A minibinder against a bacterial polymerase beta domain

The binder covers a mixed surface on its target, a polymerase beta domain protein region from candidate phyla bacteria. A helix and a neighbouring strand present nonpolar side chains alongside acidic ones, and the site extends into a loop.

Target sequence: MTPTQVKELEKKVKEAVESDPDGKNISRIYLFGSFLHGDPKPDSDVDLLFESNKTFSLFQIVDIQDNLSRQLGRKVDLIPKDSLDKYIKDDVLSEAKKIYDNG

Starting binder, 91 residues: SALAVFLAKLAVAEDLFRVAQLIEAARQGEEPEANLDEAERLLARVRRNLERQEADPAFGSPENREQLRKLRARFEELSAEFRGARGGEPQ

Predicted structure:
């Protein structure tokens, strides 16, 4: 991805989160995986981790994920940072890029 | 692993979300036969995945059991909506 494409992704993520009824409870979002590090294909999924100030149900996560997917024009995988075990979490975060911070 | 367990539950929730969309599309007259056929396929997949997860000790924590109970409840709700959309169910 070019720096301009990353900034446009950040803008769309911010707009989608701020328009979502549960978006105020999301504190941070990180981009990771092949979309960040590689040459993503036109149909590559967007892998996002998130932090929140309350626990979201699986149904709430799917609702937000669907909203993000519509805004970005591609499938979004939205994963709570706290669902990762400790060693995987450190590895993923060391390579992730923070793209949203409501803090 | 905790991530694998989470992703398996999330996949069930995603399938159920899609079933709801397909039933609604069918009710609105959007390719009703094709959308209900896909909803039926997804409901069958959800049923199999719930049965597997409910039986698997990896999903045994109280938190996982509560989440599976809620997924099962939604599955039953959407199964009833699916039967209604297909033209009603004999009792």
């Amino acid at each position: 991805m070019t720096p301009t494409q990353v900034k446009e992704l950040e803008k769309k993520v911010k707009e989608a989160v701020e328009s979502d009824p549960d978006g105020k409870n999301i504190s941070r979002i990180y981009l990771f995986g092949s979309f960040l590090h590689g040459d993503p294909k036109p149909d590559s999924d967007v892998d996002l981790l998130f932090e929140s100030n309350k626990t979201f149900s699986l149904f709430q996560i799917v609702d937000i994920q669907d909203n993000l997917s519509r805004q970005l024009g591609r499938k979004v995988d939205l994963i709570p940072k706290d669902s990762l075990d400790k060693y995987i979490k450190d590895d993923v975060l060391s390579e992730a890029k923070k793209i949203y911070d409501n803090g | 692993s905790a991530l694998a367990v989470f992703l398996a539950k999330l996949a069930v929730a995603e399938d159920l979300f899609r079933v709801a969309q397909l039933i609604e599309a069918a009710r609105q007259g959007e390719e009703p036969e094709a959308n209900l056929d896909e909803a039926e396929r997804l409901l069958a997949r959800v049923r199999r995945n719930l049965e597997r997860q409910e039986a698997d000790p990896a999903f045994g924590s109280p938190e996982n059991r509560e989440q599976l109970r809620k997924l099962r409840a939604r599955f039953e709700e959407l199964s009833a909506e699916f039967r209604g959309a297909r033209g009603g169910e004999p009792q």

All structures and outcomes here are computed, and none has been checked at the bench. Each trial makes one or two replacements in the template, the best binder so far, and is ranked against it.

1. Problem: In the binder's first helix, Glu14 touches target Val62, hydrogen-bonds to Gln65 and lies near the like-charged Asp77. Binder Phe17 rests on target Val62, Asp63 and Asp66. What do Glu14Leu and Phe17Lys do together? Solution: The variant ranks worse and is set aside. Lys17 forms salt bridges with target Asp63 and Asp66, while Leu14 keeps only Val62. Losing the hydrogen bond may be the cost, but neither replacement is tested alone.

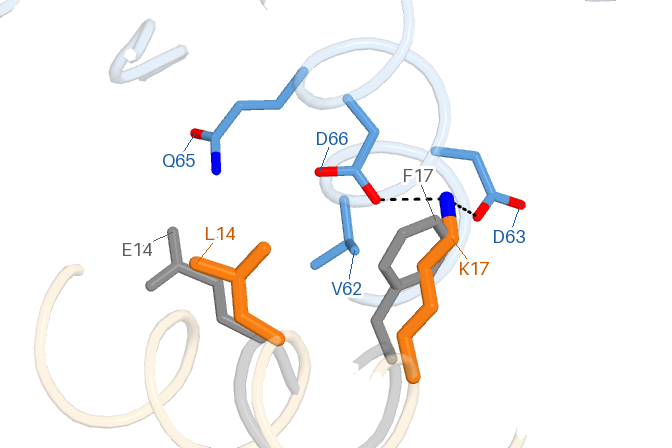
Glu14Leu and Phe17Lys, with old side chains gray, new ones orange, and target Val62, Asp63, Gln65 and Asp66 blue. The close-ups each come from a single predicted structure, whose polar contacts are dashed; the text goes by what most predictions agree on, which may be fewer bonds.

2. Problem: Binder Phe17 offers no polar group to target Asp63 and Asp66. How does Phe17Tyr fare? Solution: It ranks better and becomes the template. The ring keeps its contacts and adds a hydrogen bond to target Asp66, the likely source of the gain. Binder Glu14 also no longer lies near target Asp77.

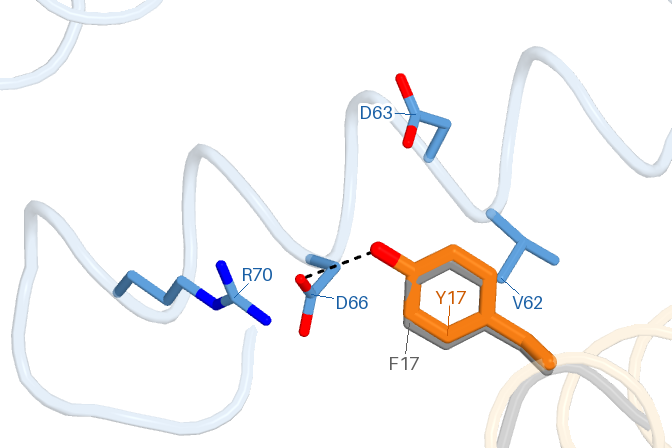
Phe17Tyr beside target Val62, Asp63, Asp66 and Arg70.

3. Problem: In the first helix, binder Leu10 touches target Ile61 and Val62, and binder Tyr17 hydrogen-bonds to target Asp66. What follows from Leu10Ile with Tyr17Lys? Solution: The variant is predicted to bind more tightly, and both replacements are kept. Ile10 adds a contact with target Leu58, while Lys17 touches target Val62 and pairs with Asp63 and Asp66. Added packing, complementary charge or both could be responsible.

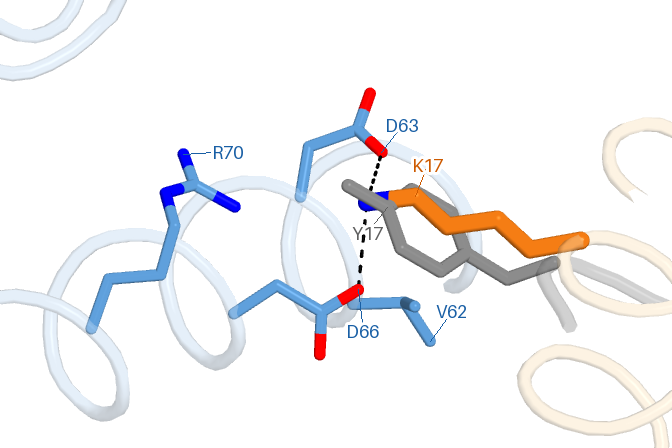
Tyr17Lys beside target Val62, Asp63, Asp66 and Arg70.

4. Problem: Ser1, in a loop at the binder's tip, only grazes target Asp85. Does Ser1Glu matter? Solution: The ranking is about level, so the template stays. Glu1 makes no lasting target contact, and its charge probably sits in solvent.

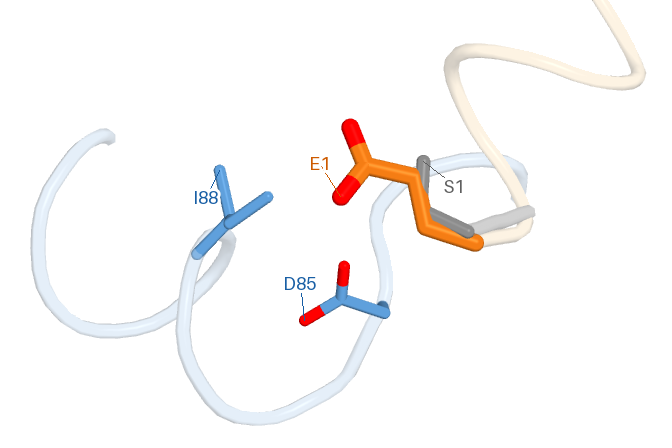
Ser1Glu with target Asp85 and Ile88.

5. Problem: In the binder's third helix, Gln67 lies against target Leu58, and Leu71 against target Leu58 and Phe59. What happens with Gln67Val and Leu71Lys? Solution: The pair ranks far worse and is dropped. No reliable bound arrangement emerges. A charge against these nonpolar residues is a plausible cause, though Val67 may contribute.

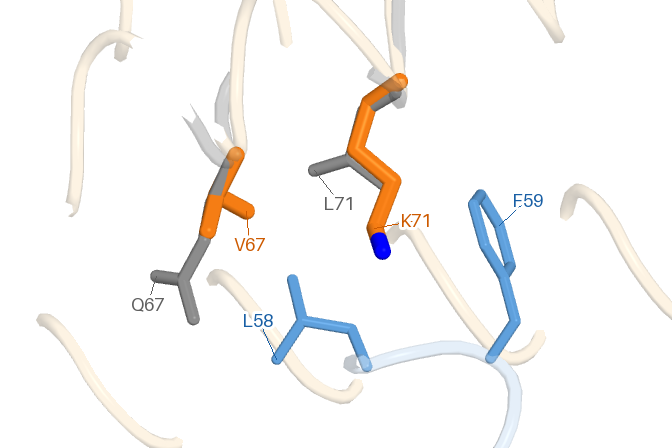
Gln67Val and Leu71Lys overlaid on the template's pose, with target Leu58 and Phe59.

6. Problem: Ala2, early in the binder's first helix, hydrogen-bonds through its backbone to target Asp85. What does Ala2Asn change? Solution: Predicted binding is much the same, and alanine stays. Asn2 keeps the bond, as expected of a backbone interaction.

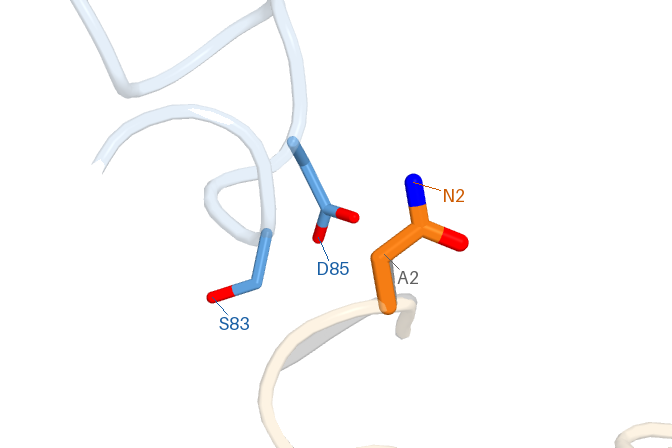
Ala2Asn with target Ser83 and Asp85.

7. Problem: Binder Ile10 sits against target Leu58, Ile61 and Val62. How does Ile10Lys compare? Solution: It ranks better and is carried forward. Lys10 trades those contacts for a salt bridge with target Asp77, packing and a hydrogen bond with Gln65, and a hydrogen bond to the Leu78 backbone. Its long side chain apparently delivers a positive charge to polar partners that isoleucine cannot use.

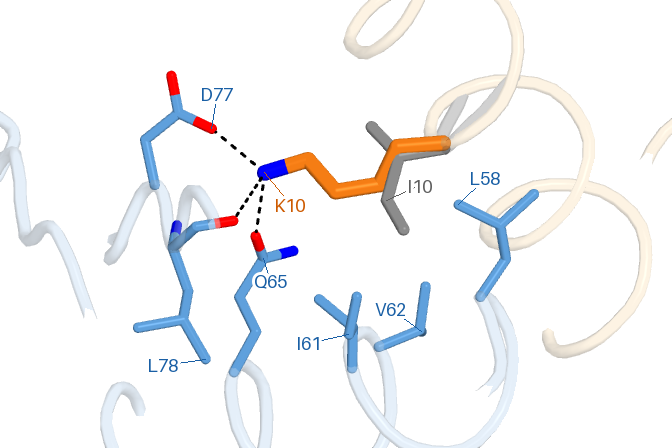
Ile10Lys among target Leu58, Ile61, Val62, Gln65, Asp77 and Leu78.

8. Problem: Binder Lys10 now engages target Gln65, Asp77 and Leu78. What is the effect of Lys10Ser? Solution: The variant is predicted to bind far more weakly, so lysine stays. Ser10 merely brushes target Leu58 and Val62, and seems too short to reach lysine's partners. Binder Ala13 and Lys17 also lose some packing, and binder Glu14 again lies near target Asp77.

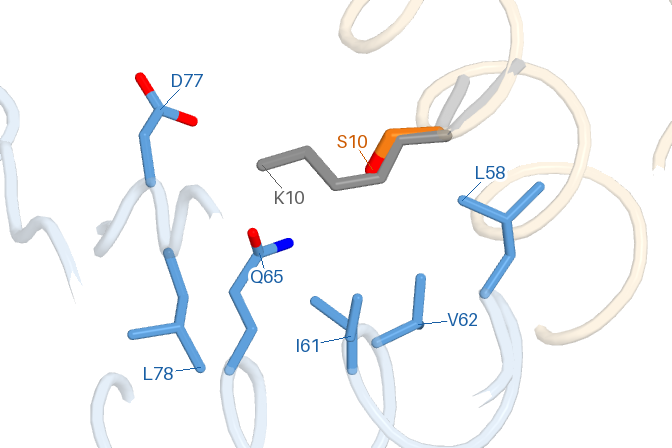
Lys10Ser among target Leu58, Val62, Gln65, Asp77 and Leu78.

9. Problem: Binder Glu14 touches target Val62 and hydrogen-bonds to Gln65. What comes of reversing its charge with Glu14Arg? Solution: This ranks worse and is not kept. Arg14 retains target Val62 and gains a salt bridge with Asp66, but loses the Gln65 bond. The new pairing may add little because binder Lys17 already serves that aspartate.

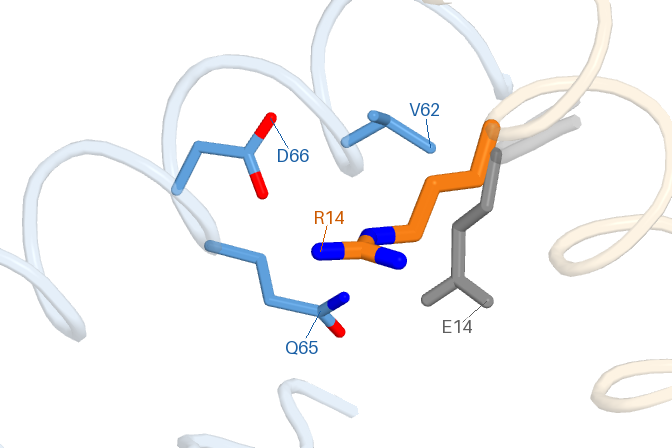
Glu14Arg beside target Val62, Gln65 and Asp66.

10. Problem: Binder Lys10 pairs with target Asp77, and binder Leu71 covers target Leu58 and Phe59. How do Lys10Asp and Leu71Arg fare? Solution: Far weaker binding is predicted, and the template stands. The binder cannot be placed with confidence. Asp10 might repel target Asp77 and Arg71 might disrupt nonpolar packing, but their effects cannot be separated.

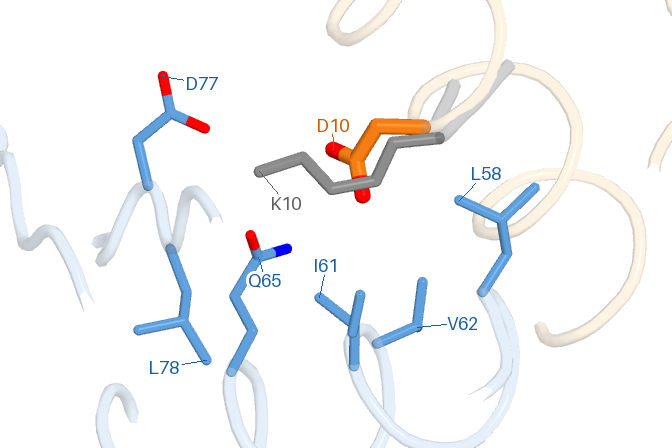
Lys10Asp overlaid on the template's pose, with target Gln65, Asp77 and Leu78.

11. Problem: Binder Ala2 meets target Asp85 through its backbone. What does the larger side chain of Ala2Leu do? Solution: The variant ranks about the same and is not adopted. Leu2 keeps the bond and also leans on target Asp85, a charged partner that probably offers leucine little.

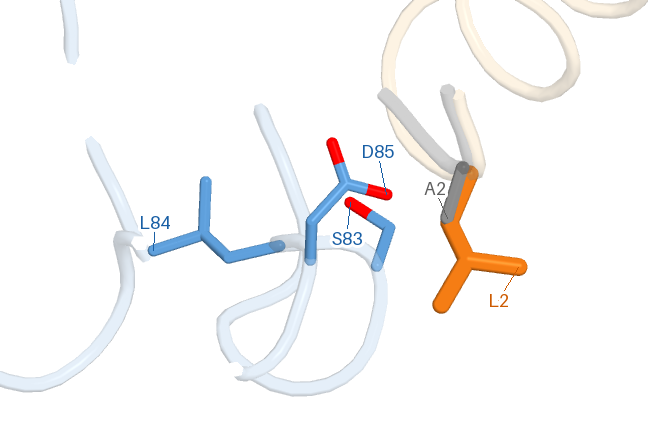
Ala2Leu with target Ser83, Leu84 and Asp85.

12. Problem: Phe6, in the binder's first helix, nestles among target Leu58, Ile61, Ile79, Pro80 and Ser83. Arg74, in its third, lies against target Phe59. What results from Phe6Trp with Arg74Asn? Solution: The variant ranks far worse, and neither is kept. Both new residues retain the old partners, although binder Ala13 loses target Leu58. The contacts do not explain so large a drop.

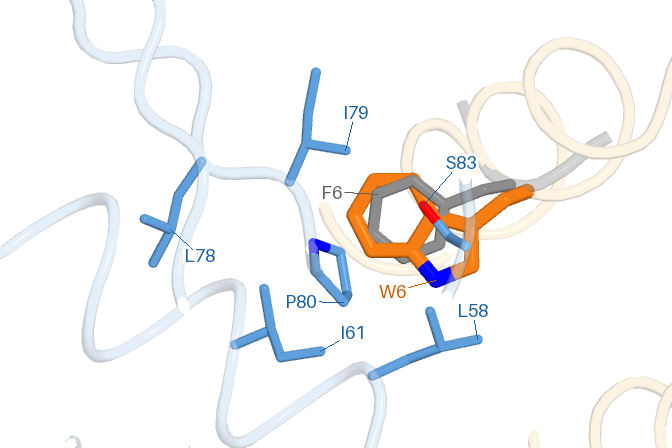
Phe6Trp among target Leu58, Ile61, Ile79, Pro80 and Ser83.

13. Problem: Binder Leu71 touches target Leu58 and Phe59. How does Leu71Trp compare? Solution: It is predicted to bind far more weakly, so leucine remains. There is no dependable model of the complex, but tryptophan may simply be too bulky here.

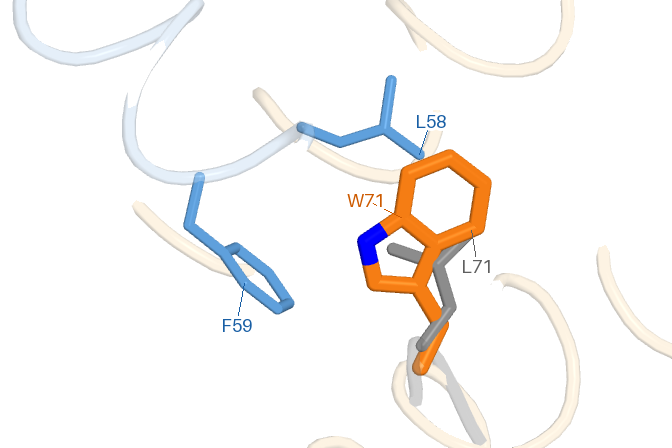
Leu71Trp overlaid on the template's pose, with target Leu58 and Phe59.

14. Problem: Binder Arg74 rests on target Phe59. What does Arg74Asn do alone? Solution: It ranks far worse and is dropped. The binder's placement is uncertain, but the short asparagine presumably covers the aromatic ring less well. This replacement could account for the drop in trial 12, leaving the effect of Phe6Trp unknown.

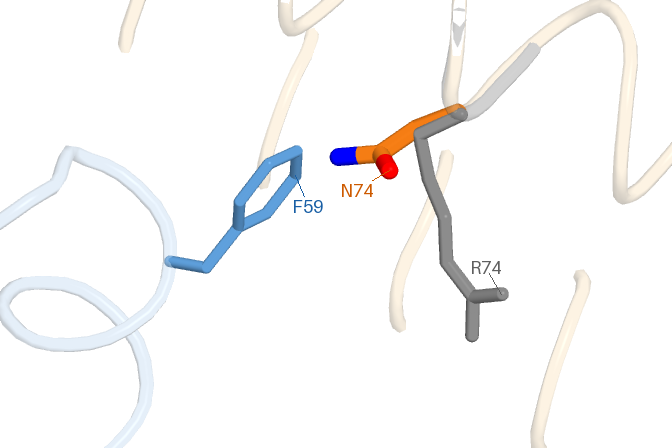
Arg74Asn overlaid on the template's pose, with target Phe59.

15. Problem: Binder Phe6 spans target Leu58, Ile61, Ile79, Pro80 and Ser83. What happens with Phe6Met? Solution: Predicted binding is far weaker, and phenylalanine stays. No convincing bound structure is found. Flexible methionine probably fills this space less well than a rigid, flat ring.

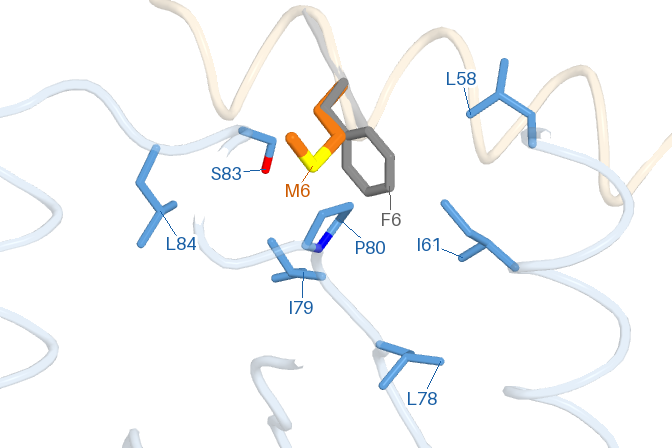
Phe6Met overlaid on the template's pose, with target Leu58, Ile61, Ile79, Pro80 and Ser83.

16. Problem: Binder Glu14 contacts target Val62 and Gln65. What does shortening it with Glu14Asp do? Solution: The variant ranks worse, so glutamate is retained. Asp14 keeps both the packing and the hydrogen bond, but its charge lies near target Asp66, which likely repels it.

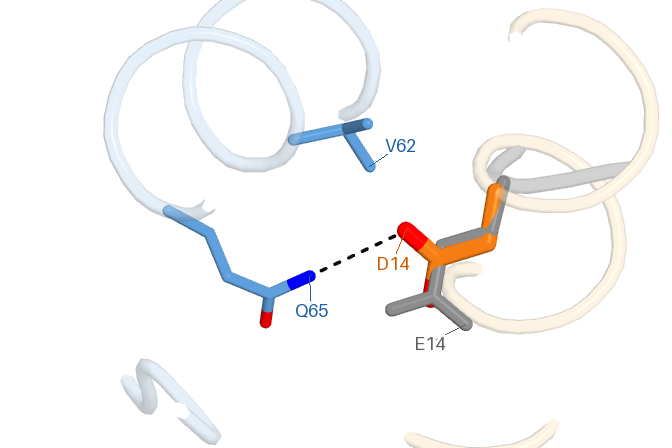
Glu14Asp beside target Val62 and Gln65.

The best design in the series comes from trial 7. It differs from the start by Leu10Lys and Phe17Lys, ranks far better, and has a confidently predicted interface.

Final binder: SALAVFLAKKAVAEDLKRVAQLIEAARQGEEPEANLDEAERLLARVRRNLERQEADPAFGSPENREQLRKLRARFEELSAEFRGARGGEPQ

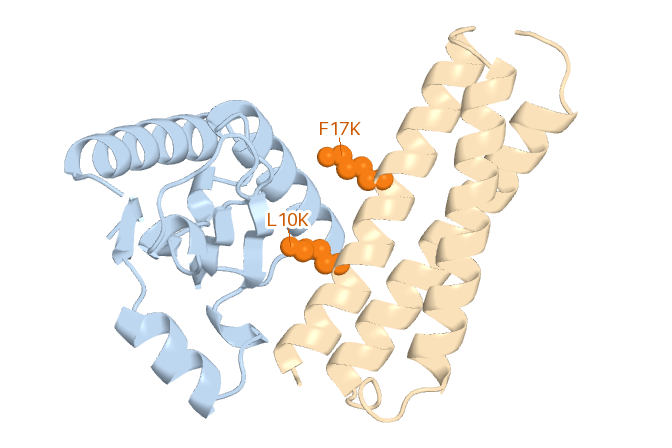
The final complex, with the target pale blue, the binder pale orange and the side chains that differ from the start as orange spheres.

Against this target, the predictions favor nonpolar packing bordered by well-placed positive charges. On the binder's first helix, they favor Phe6 among the target's nonpolar residues, Lys10 reaching target Gln65, Asp77 and the Leu78 backbone, and Glu14 bonding to target Gln65. Binder Lys17 complements target Asp63 and Asp66, although its contribution is never isolated, and tyrosine there also outranks phenylalanine. On the third helix, they favor Leu71 against target Leu58 and Phe59, and the long Arg74 against target Phe59.

Binder positions 1 and 2 appear indifferent to the replacements tried. The predictions disfavor methionine at 6, serine at 10, arginine or aspartate at 14, tryptophan at 71 and asparagine at 74. A negative charge at 10 or a positive one at 71 also looks risky, though that evidence comes only from paired replacements.